Shaping a minibinder against a coffee germin-like protein

This site on the germin-like protein of Coffea arabica poses a problem of mixed chemistry. Its strands present largely nonpolar side chains, while the neighbouring loops carry charges of both signs. A binder has to cover the oily surface without cutting polar groups off from water or a partner.

Target sequence: MNLNDYPCKNPSDATSDDFCYKGFMNDNKVFNIYGLSISQATANNFPGLNSLGISMIQAELLKGGVVRPHTHPRASELVVCTKGRILVGFVTTDSVFLYKILKPKMVFVIPQAMLHMVINVGKGNALLYAKLQQSKSRSLFNSTPSVPDAA

Starting binder, a helical design of 79 residues: MAKKLKKKLLKEMKKSIKKRSKSATKEYTKRAYRLYKLFKKIIEDFEDPIILLAIARVFFEMLDELFEEDRRRRRRRRR

Computed backbone of the complex, before any changes:
């Protein structure tokens, strides 16, 4: 609301709401043909993330739902399972497939640029959150976070 | 028991590798069979047809990515 293209405020103008994201409380989820509903907290809709080089994903998977194999060329990822059972894995640069089945509270790391996937292998819906962190050269002011869209 | 479905899916996975290996490098064919061995073990842990089909779908998509990388590397070497 000032001279900048994003909610960059003077410190005296900042509020607690700038740093709190409520968008994951959405009760009207839409699932695609892969049984996936995905919601993203990025600088575009979460002002507190601006220039920090991080983003967050909430994904819900119907039974047998998948996040199709994909990469984040400029980001690494932490995945936490909060509900159900999910198979999460990635392929190393040596073409080795590494995976775990995550139950609630288990965390799995996906190194930058690794081809990875998720499968809901549980009996009902699964819920996970992921933090993506963009690789940094020397600054926290990365204006273009790489947040891939799983279709 | 989903015994018949597992057998069919494993057969289709091997068939796909065999077909695609005709135009692939030896290295990437070996990587594809390694992936198959792991997914075979994963499939054996489940009985639900919905879950088995999801696992197989992911396998075939990963196989596509593997052989596409093989093609890209070969094109780069020929330049």
């Amino acid at each position: 609301m000032n001279l900048n293209d994003y909610p960059c405020k003077n410190p005296s103008d900042a509020t607690s709401d700038d740093f709190c994201y409520k968008g994951f409380m959405n009760d009207n989820k839409v699932f695609n043909i892969y049984g996936l509903s995905i919601s993203q907290a990025t600088a575009n809709n979460f002002p507190g993330l601006n220039s920090l080089g991080i983003s967050m994903i909430q994904a819900e998977l119907l039974k047998g739902g998948v996040v199709r194999p994909h990469t984040h060329p400029r980001a690494s990822e932490l995945v936490v399972c909060t509900k159900g059972r999910i198979l999460v894995g990635f392929v190393t640069t040596d073409s080795v497939f590494l995976y775990k089945i995550l139950k609630p509270k288990m965390v799995f790391v996906i190194p930058q640029a690794m081809l990875h996937m998720v499968i809901n292998v549980g009996k009902g819906n699964a819920l996970l959150y992921a933090k993506l962190q963009q690789s940094k050269s020397r600054s926290l002011f990365n204006s273009t976070p790489s947040v891939p869209d799983a279709a | 028991m989903a015994k018949k479905l597992k057998k069919k899916l494993l057969k289709e996975m091997k068939k796909s590798i065999k077909k695609r290996s005709k135009s692939a490098t030896k290295e990437y064919t070996k990587r594809a069979y390694r992936l198959y061995k792991l997914f075979k073990k994963i499939i054996e842990d489940f009985e639900d047809p919905i879950i088995l089909l999801a696992i197989a779908r992911v396998f075939f998509e990963m196989l596509d990515e593997l052989f596409e990388e093989d093609r890209r590397r070969r094109r780069r070497r020929r330049r």

All structures here are predicted, and the binding outcomes are computed from them rather than measured.

At the start, binder helix 2 lies along target Ser95, Phe97 and Tyr99, while helix 3 crosses target Val66, Met117 and Ile119. Below, residues belong to the binder unless marked as the target's, and the starting design is the first lead.

1. Here leucine in place of both Ile42 and Phe46 sharply lowers predicted binding. Leu42 still meets target Leu87 and Tyr99, but Leu46 loses the ring's contact with target Val121, and Ile50 leaves target Lys63. The smaller loop residue may be responsible, though the two replacements are not separated.

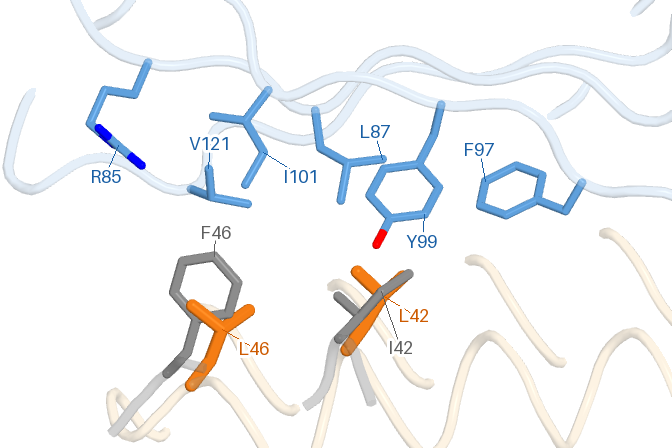
Leucine in place of Ile42 and Phe46, with target Leu87, Tyr99 and Val121; old side chains are gray, new ones orange and target residues blue. Throughout, dashed lines are the polar contacts of just the one model drawn; the text counts only contacts that most of the models share.

2. Tyrosine in place of Phe39, valine in place of Phe46 and lysine in place of Ile50 shift predicted binding very unfavorably. The binder sits differently, with position 46 moving from target Val121 to target Phe97 and Tyr99. Tyr39 loses target Phe97, and Lys50 loses target Lys63, possibly because like charges repel.

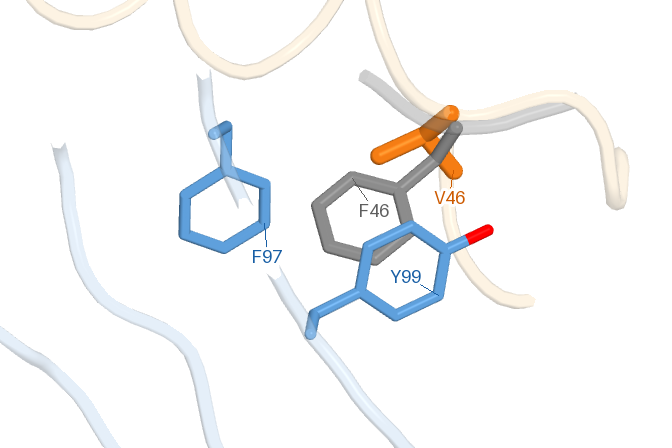
Valine in place of Phe46, with target Phe97 and Tyr99 and the old binder overlaid on the new pose.

3. Valine in place of Ile42, leucine in place of Ile51 and methionine in place of Glu61 make modelled binding much weaker. The shorter Val42 loses target Leu87, while Leu51 keeps target Val121 and adds target Lys63. Met61 stays against target Arg68 but cannot form the old salt bridge. Which change costs most is unresolved.

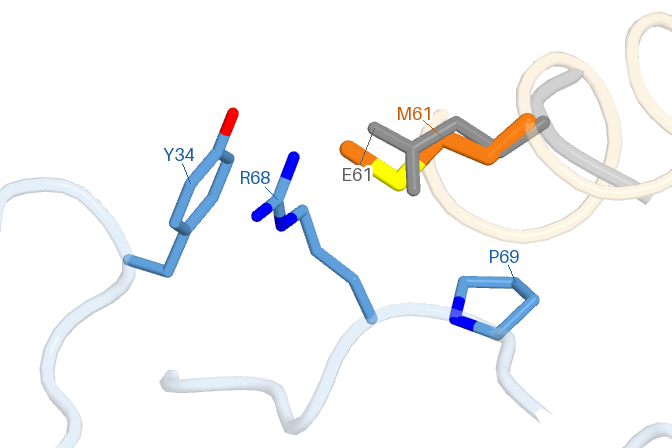
Methionine in place of Glu61, with target Tyr34, Arg68 and Pro69.

4. For alanine in place of both Ile42 and Leu66, predicted binding is far lower. A lone methyl group at 42 no longer reaches target Leu87 or Tyr99. Position 66 has no lasting target contact in either form, so any effect there is probably indirect.

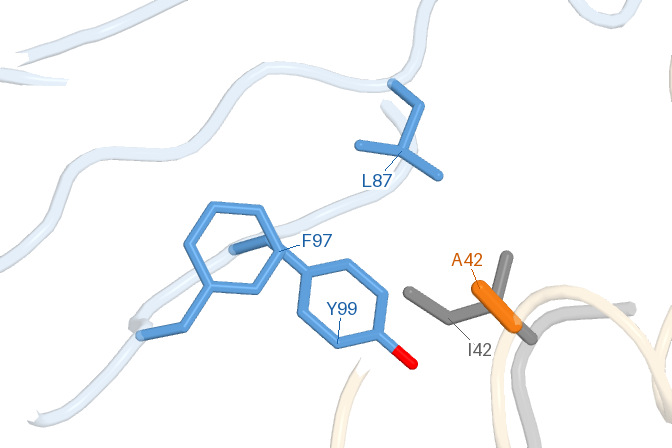
Alanine in place of Ile42, with target Leu87, Phe97 and Tyr99.

5. Given serine in place of Phe46, valine in place of Ile50 and phenylalanine in place of Glu61, the variant is expected to fall far short of the current lead. The original residues meet target Val121, Lys63 and Arg68, respectively. The variant cannot be placed reliably on the target, so its contacts offer no explanation.

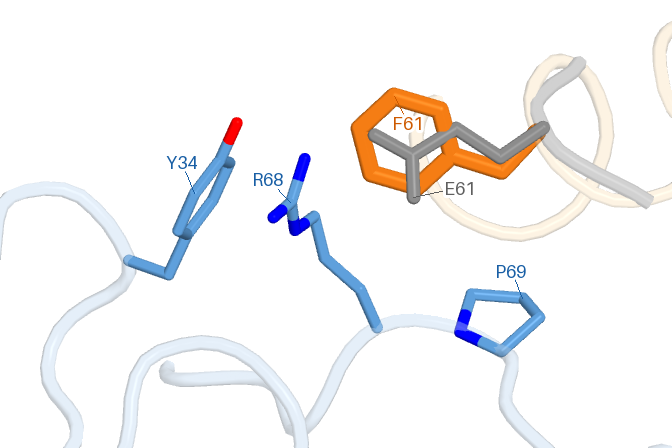
Phenylalanine in place of Glu61, with target Tyr34, Arg68 and Pro69.

6. The variant with lysine in place of Ile55 and glycine in place of Leu66 is predicted to bind far worse. Its placement is also uncertain. Lysine brings a charge to where Ile55 covers target Ile119, and glycine tends to loosen helices, so either could contribute.

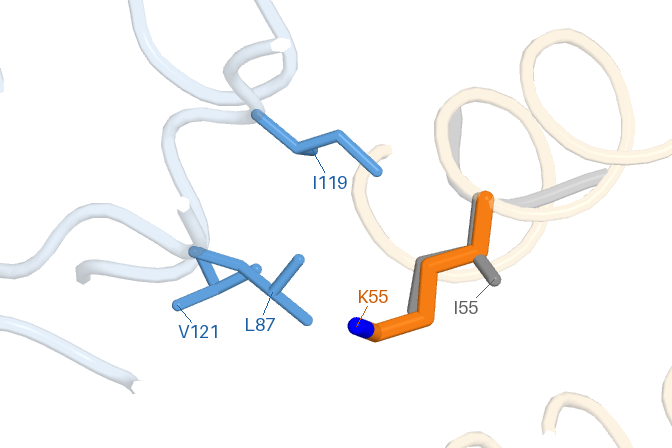
Lysine in place of Ile55, overlaid on the earlier design's pose, with target Leu87, Ile119 and Val121.

7. Here arginine in place of Lys19 and leucine in place of Arg57 greatly raise predicted binding. Position 19 makes no persistent target contact before or after. Leu57 meets target Tyr34 as arginine did, and Leu38 gains target Tyr99. A nonpolar side chain may suit the patch around target Tyr34 better, though the contacts change little for so large a gain. Both replacements enter the current lead.

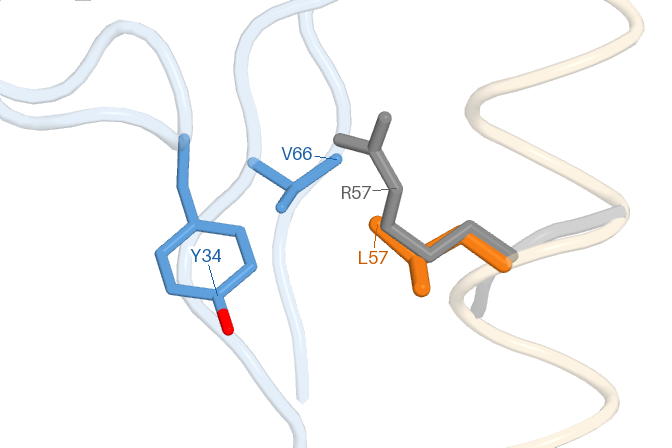
Leucine in place of Arg57, with target Tyr34 and Val66.

8. Asparagine in place of Ile51 and methionine in place of Leu57, put into the current lead, shift computed binding very unfavorably. Asn51 adds a hydrogen bond to the backbone of target Val121 and Met57 adds target Val66, while Leu38 loses target Tyr99. The new bond may not repay the cost of taking a polar amide out of water.

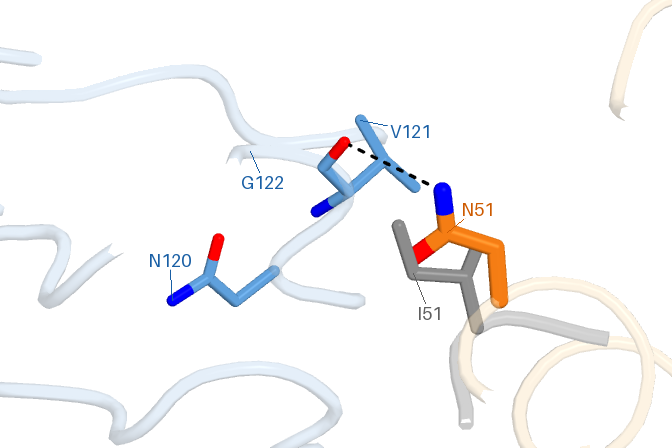
Asparagine in place of Ile51, with target Asn120, Val121 and Gly122.

9. Asparagine in place of Phe46 and leucine in place of Ile50 make predicted binding much weaker. Leu50 retains target Lys63, but Asn46 only grazes target Val121, and Leu38 loses target Tyr99. Alongside trials 1, 2 and 5, this suggests that position 46 needs a large ring.

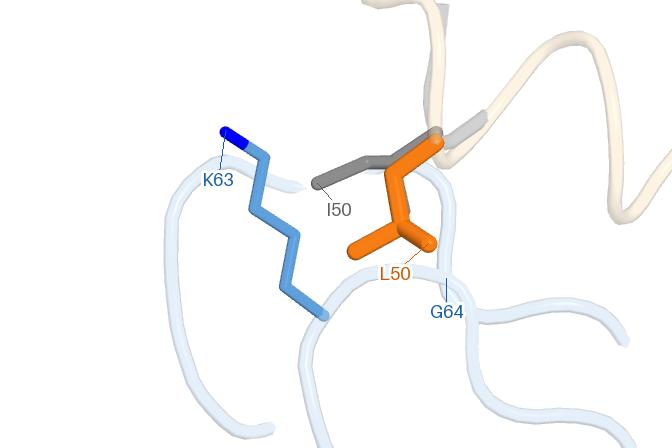
Leucine in place of Ile50, with target Lys63 and Gly64.

10. For tryptophan in place of Phe39, glycine in place of Ile51 and lysine in place of Glu65, modelled binding is far lower. Trp39 adds target Met117 and Lys65 keeps target Leu115. However, Gly51 has no side chain to cover target Val121, and Leu35 loses target Phe97. These losses plausibly outweigh the larger ring's extra reach.

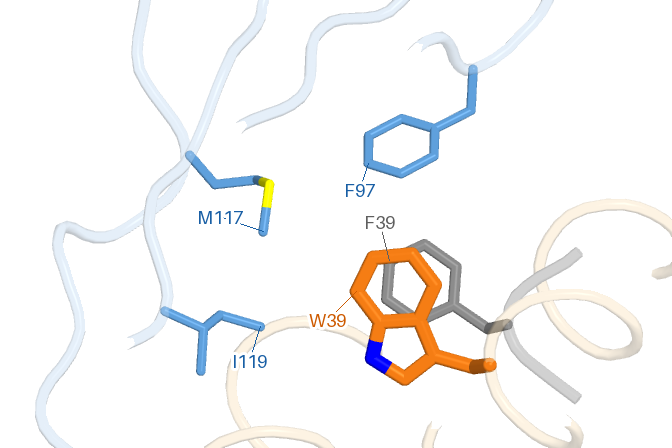
Tryptophan in place of Phe39, with target Phe97, Met117 and Ile119.

11. Given phenylalanine in place of Arg34 and glycine in place of Val58, the variant is expected to fall far below the current lead. Phe34 gives up a hydrogen bond to the backbone of target Asp94. Val58 covers target Val66, Met117 and Ile119, whereas glycine merely brushes target Pro69 and Met117. Met62 gains contacts nearby, but these apparently cannot compensate.

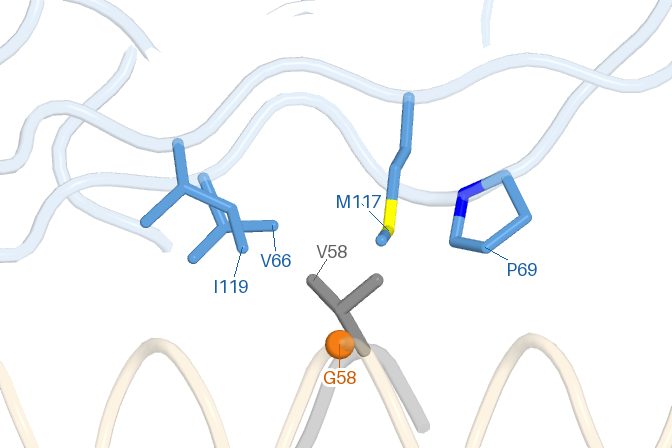
Glycine in place of Val58, with target Val66, Pro69, Met117 and Ile119.

12. The variant with glutamine in place of Leu38, phenylalanine in place of Leu57 and isoleucine in place of Met62 is predicted to bind better. Gln38 trades contact with target Tyr99 for a hydrogen bond to the backbone of target Phe97. The broad ring of Phe57 keeps target Tyr34 and adds target Val66 and Arg68. Branched Ile62 leaves target Phe97 for target Val91 and Leu115, and Arg31 gains a hydrogen bond to the backbone of target Thr93. Any of these may help, and all three replacements join the current lead.

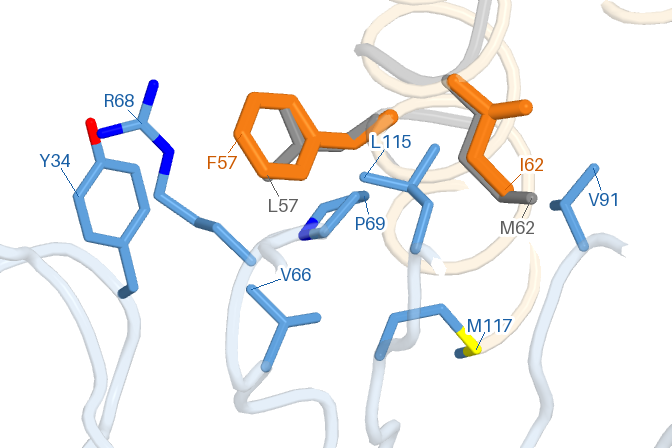
Isoleucine in place of Met62 and phenylalanine in place of Leu57, with target Tyr34, Val66, Arg68, Val91 and Leu115.

13. Here methionine in place of Gln38, tryptophan in place of Phe46 and glutamate in place of Asp48 keep predicted binding about steady. Met38 forfeits the backbone hydrogen bond, but Trp46 still covers target Val121 and Glu48 preserves the salt bridge to target Lys63. Conserving ring and charge may explain the tolerance. The current lead is unchanged.

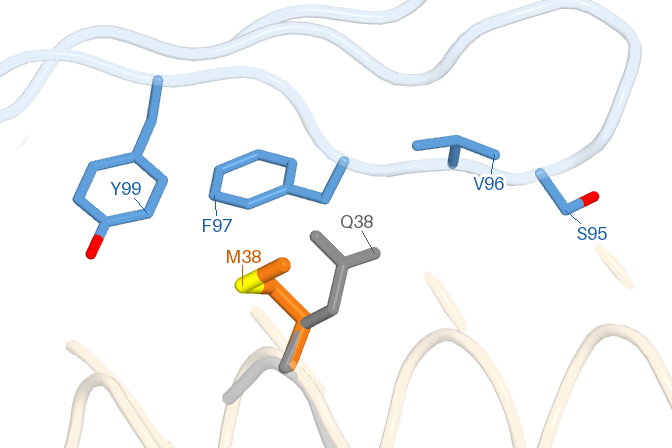
Methionine in place of Gln38, with target Ser95, Phe97 and Tyr99.

14. Threonine in place of Arg34 and lysine in place of Glu61 leave computed binding roughly where it was. The hydrogen bond to target Asp94 and the salt bridge to target Arg68 both disappear, while Lys61 still touches target Pro69. Neither polar link seems essential, perhaps because water substitutes for them. Neither replacement is kept.

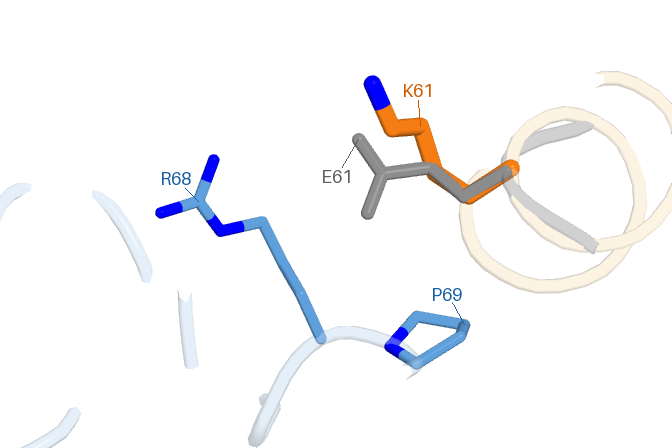
Lysine in place of Glu61, with target Arg68 and Pro69.

15. Leucine in place of Arg31 and methionine in place of both Val58 and Ile62 make predicted binding weaker. Leu31 cannot keep arginine's hydrogen bonds to target Thr93 and Ser95, and Met62 exchanges target Val91 for target Phe97. Met58 spreads onto target Arg68 and Pro69, but touching more need not mean fitting better.

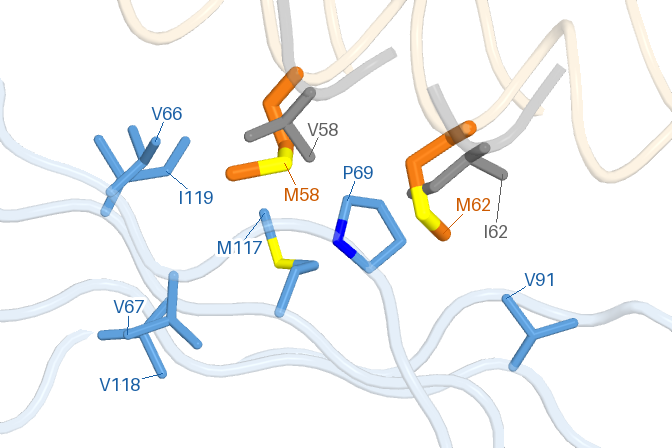
Methionine in place of Val58 and Ile62, with target Val66, Pro69, Val91 and Met117.

16. For aspartate in place of Glu61 and alanine in place of Glu65, modelled binding is about steady. The shorter acid still pairs with target Arg68, and Ala65 still meets target Leu115, a contact that needs no charge. The current lead stays.

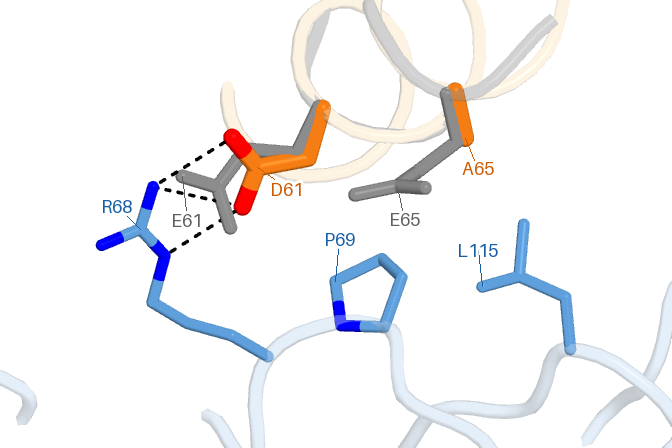
Aspartate in place of Glu61 and alanine in place of Glu65, with target Arg68, Pro69 and Leu115.

17. Given methionine in place of Phe57 and alanine in place of Glu65, the variant is expected to roughly equal the current lead. Met57 loses target Arg68 but keeps target Tyr34 and Val66, suggesting that a flexible nonpolar chain can stand in for the ring. Ala65 only skims target Leu115. Neither replacement is adopted.

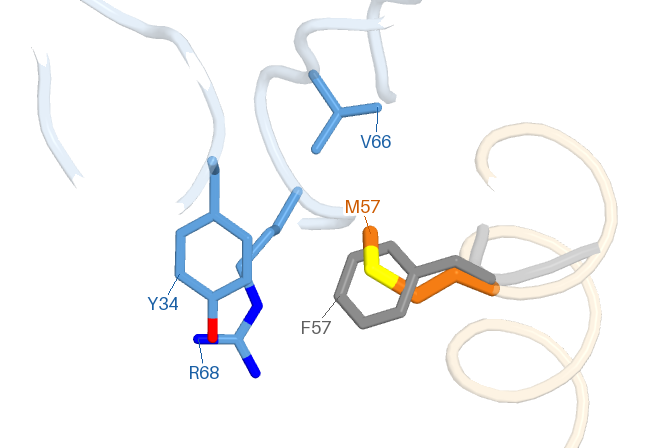
Methionine in place of Phe57, with target Tyr34, Val66 and Arg68.

The best design overall comes from trial 12 and is predicted to bind far better than the start. It carries Arg19, Gln38, Phe57 and Ile62.

Final sequence: MAKKLKKKLLKEMKKSIKRRSKSATKEYTKRAYRLYKQFKKIIEDFEDPIILLAIAFVFFEILDELFEEDRRRRRRRRR

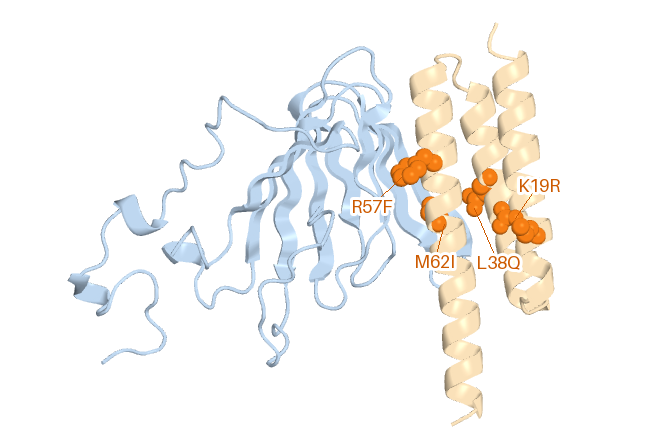
The final complex, with the target pale blue, the binder pale orange and side chains that differ from the start as orange spheres.

Because every trial combines replacements, the preferences of single positions remain inferences. The predictions favor a nonpolar core: Ile42 against target Phe97 and Tyr99, a large aromatic at 46 and Ile51 around target Val121, and Ile55 and Val58 over target Ile119. They also favor a sizeable nonpolar residue at 57 beside target Tyr34, and isoleucine at 62 near target Val91 and Leu115.

Among polar groups, the favored design uses Arg31 and Gln38 to bond to the target backbone, although methionine is tolerated at 38. Positions 34, 61 and 65 appear permissive. The predictions argue against shrinking 42 or 46, putting polar side chains at 51 or 55, and introducing glycine into helix 3.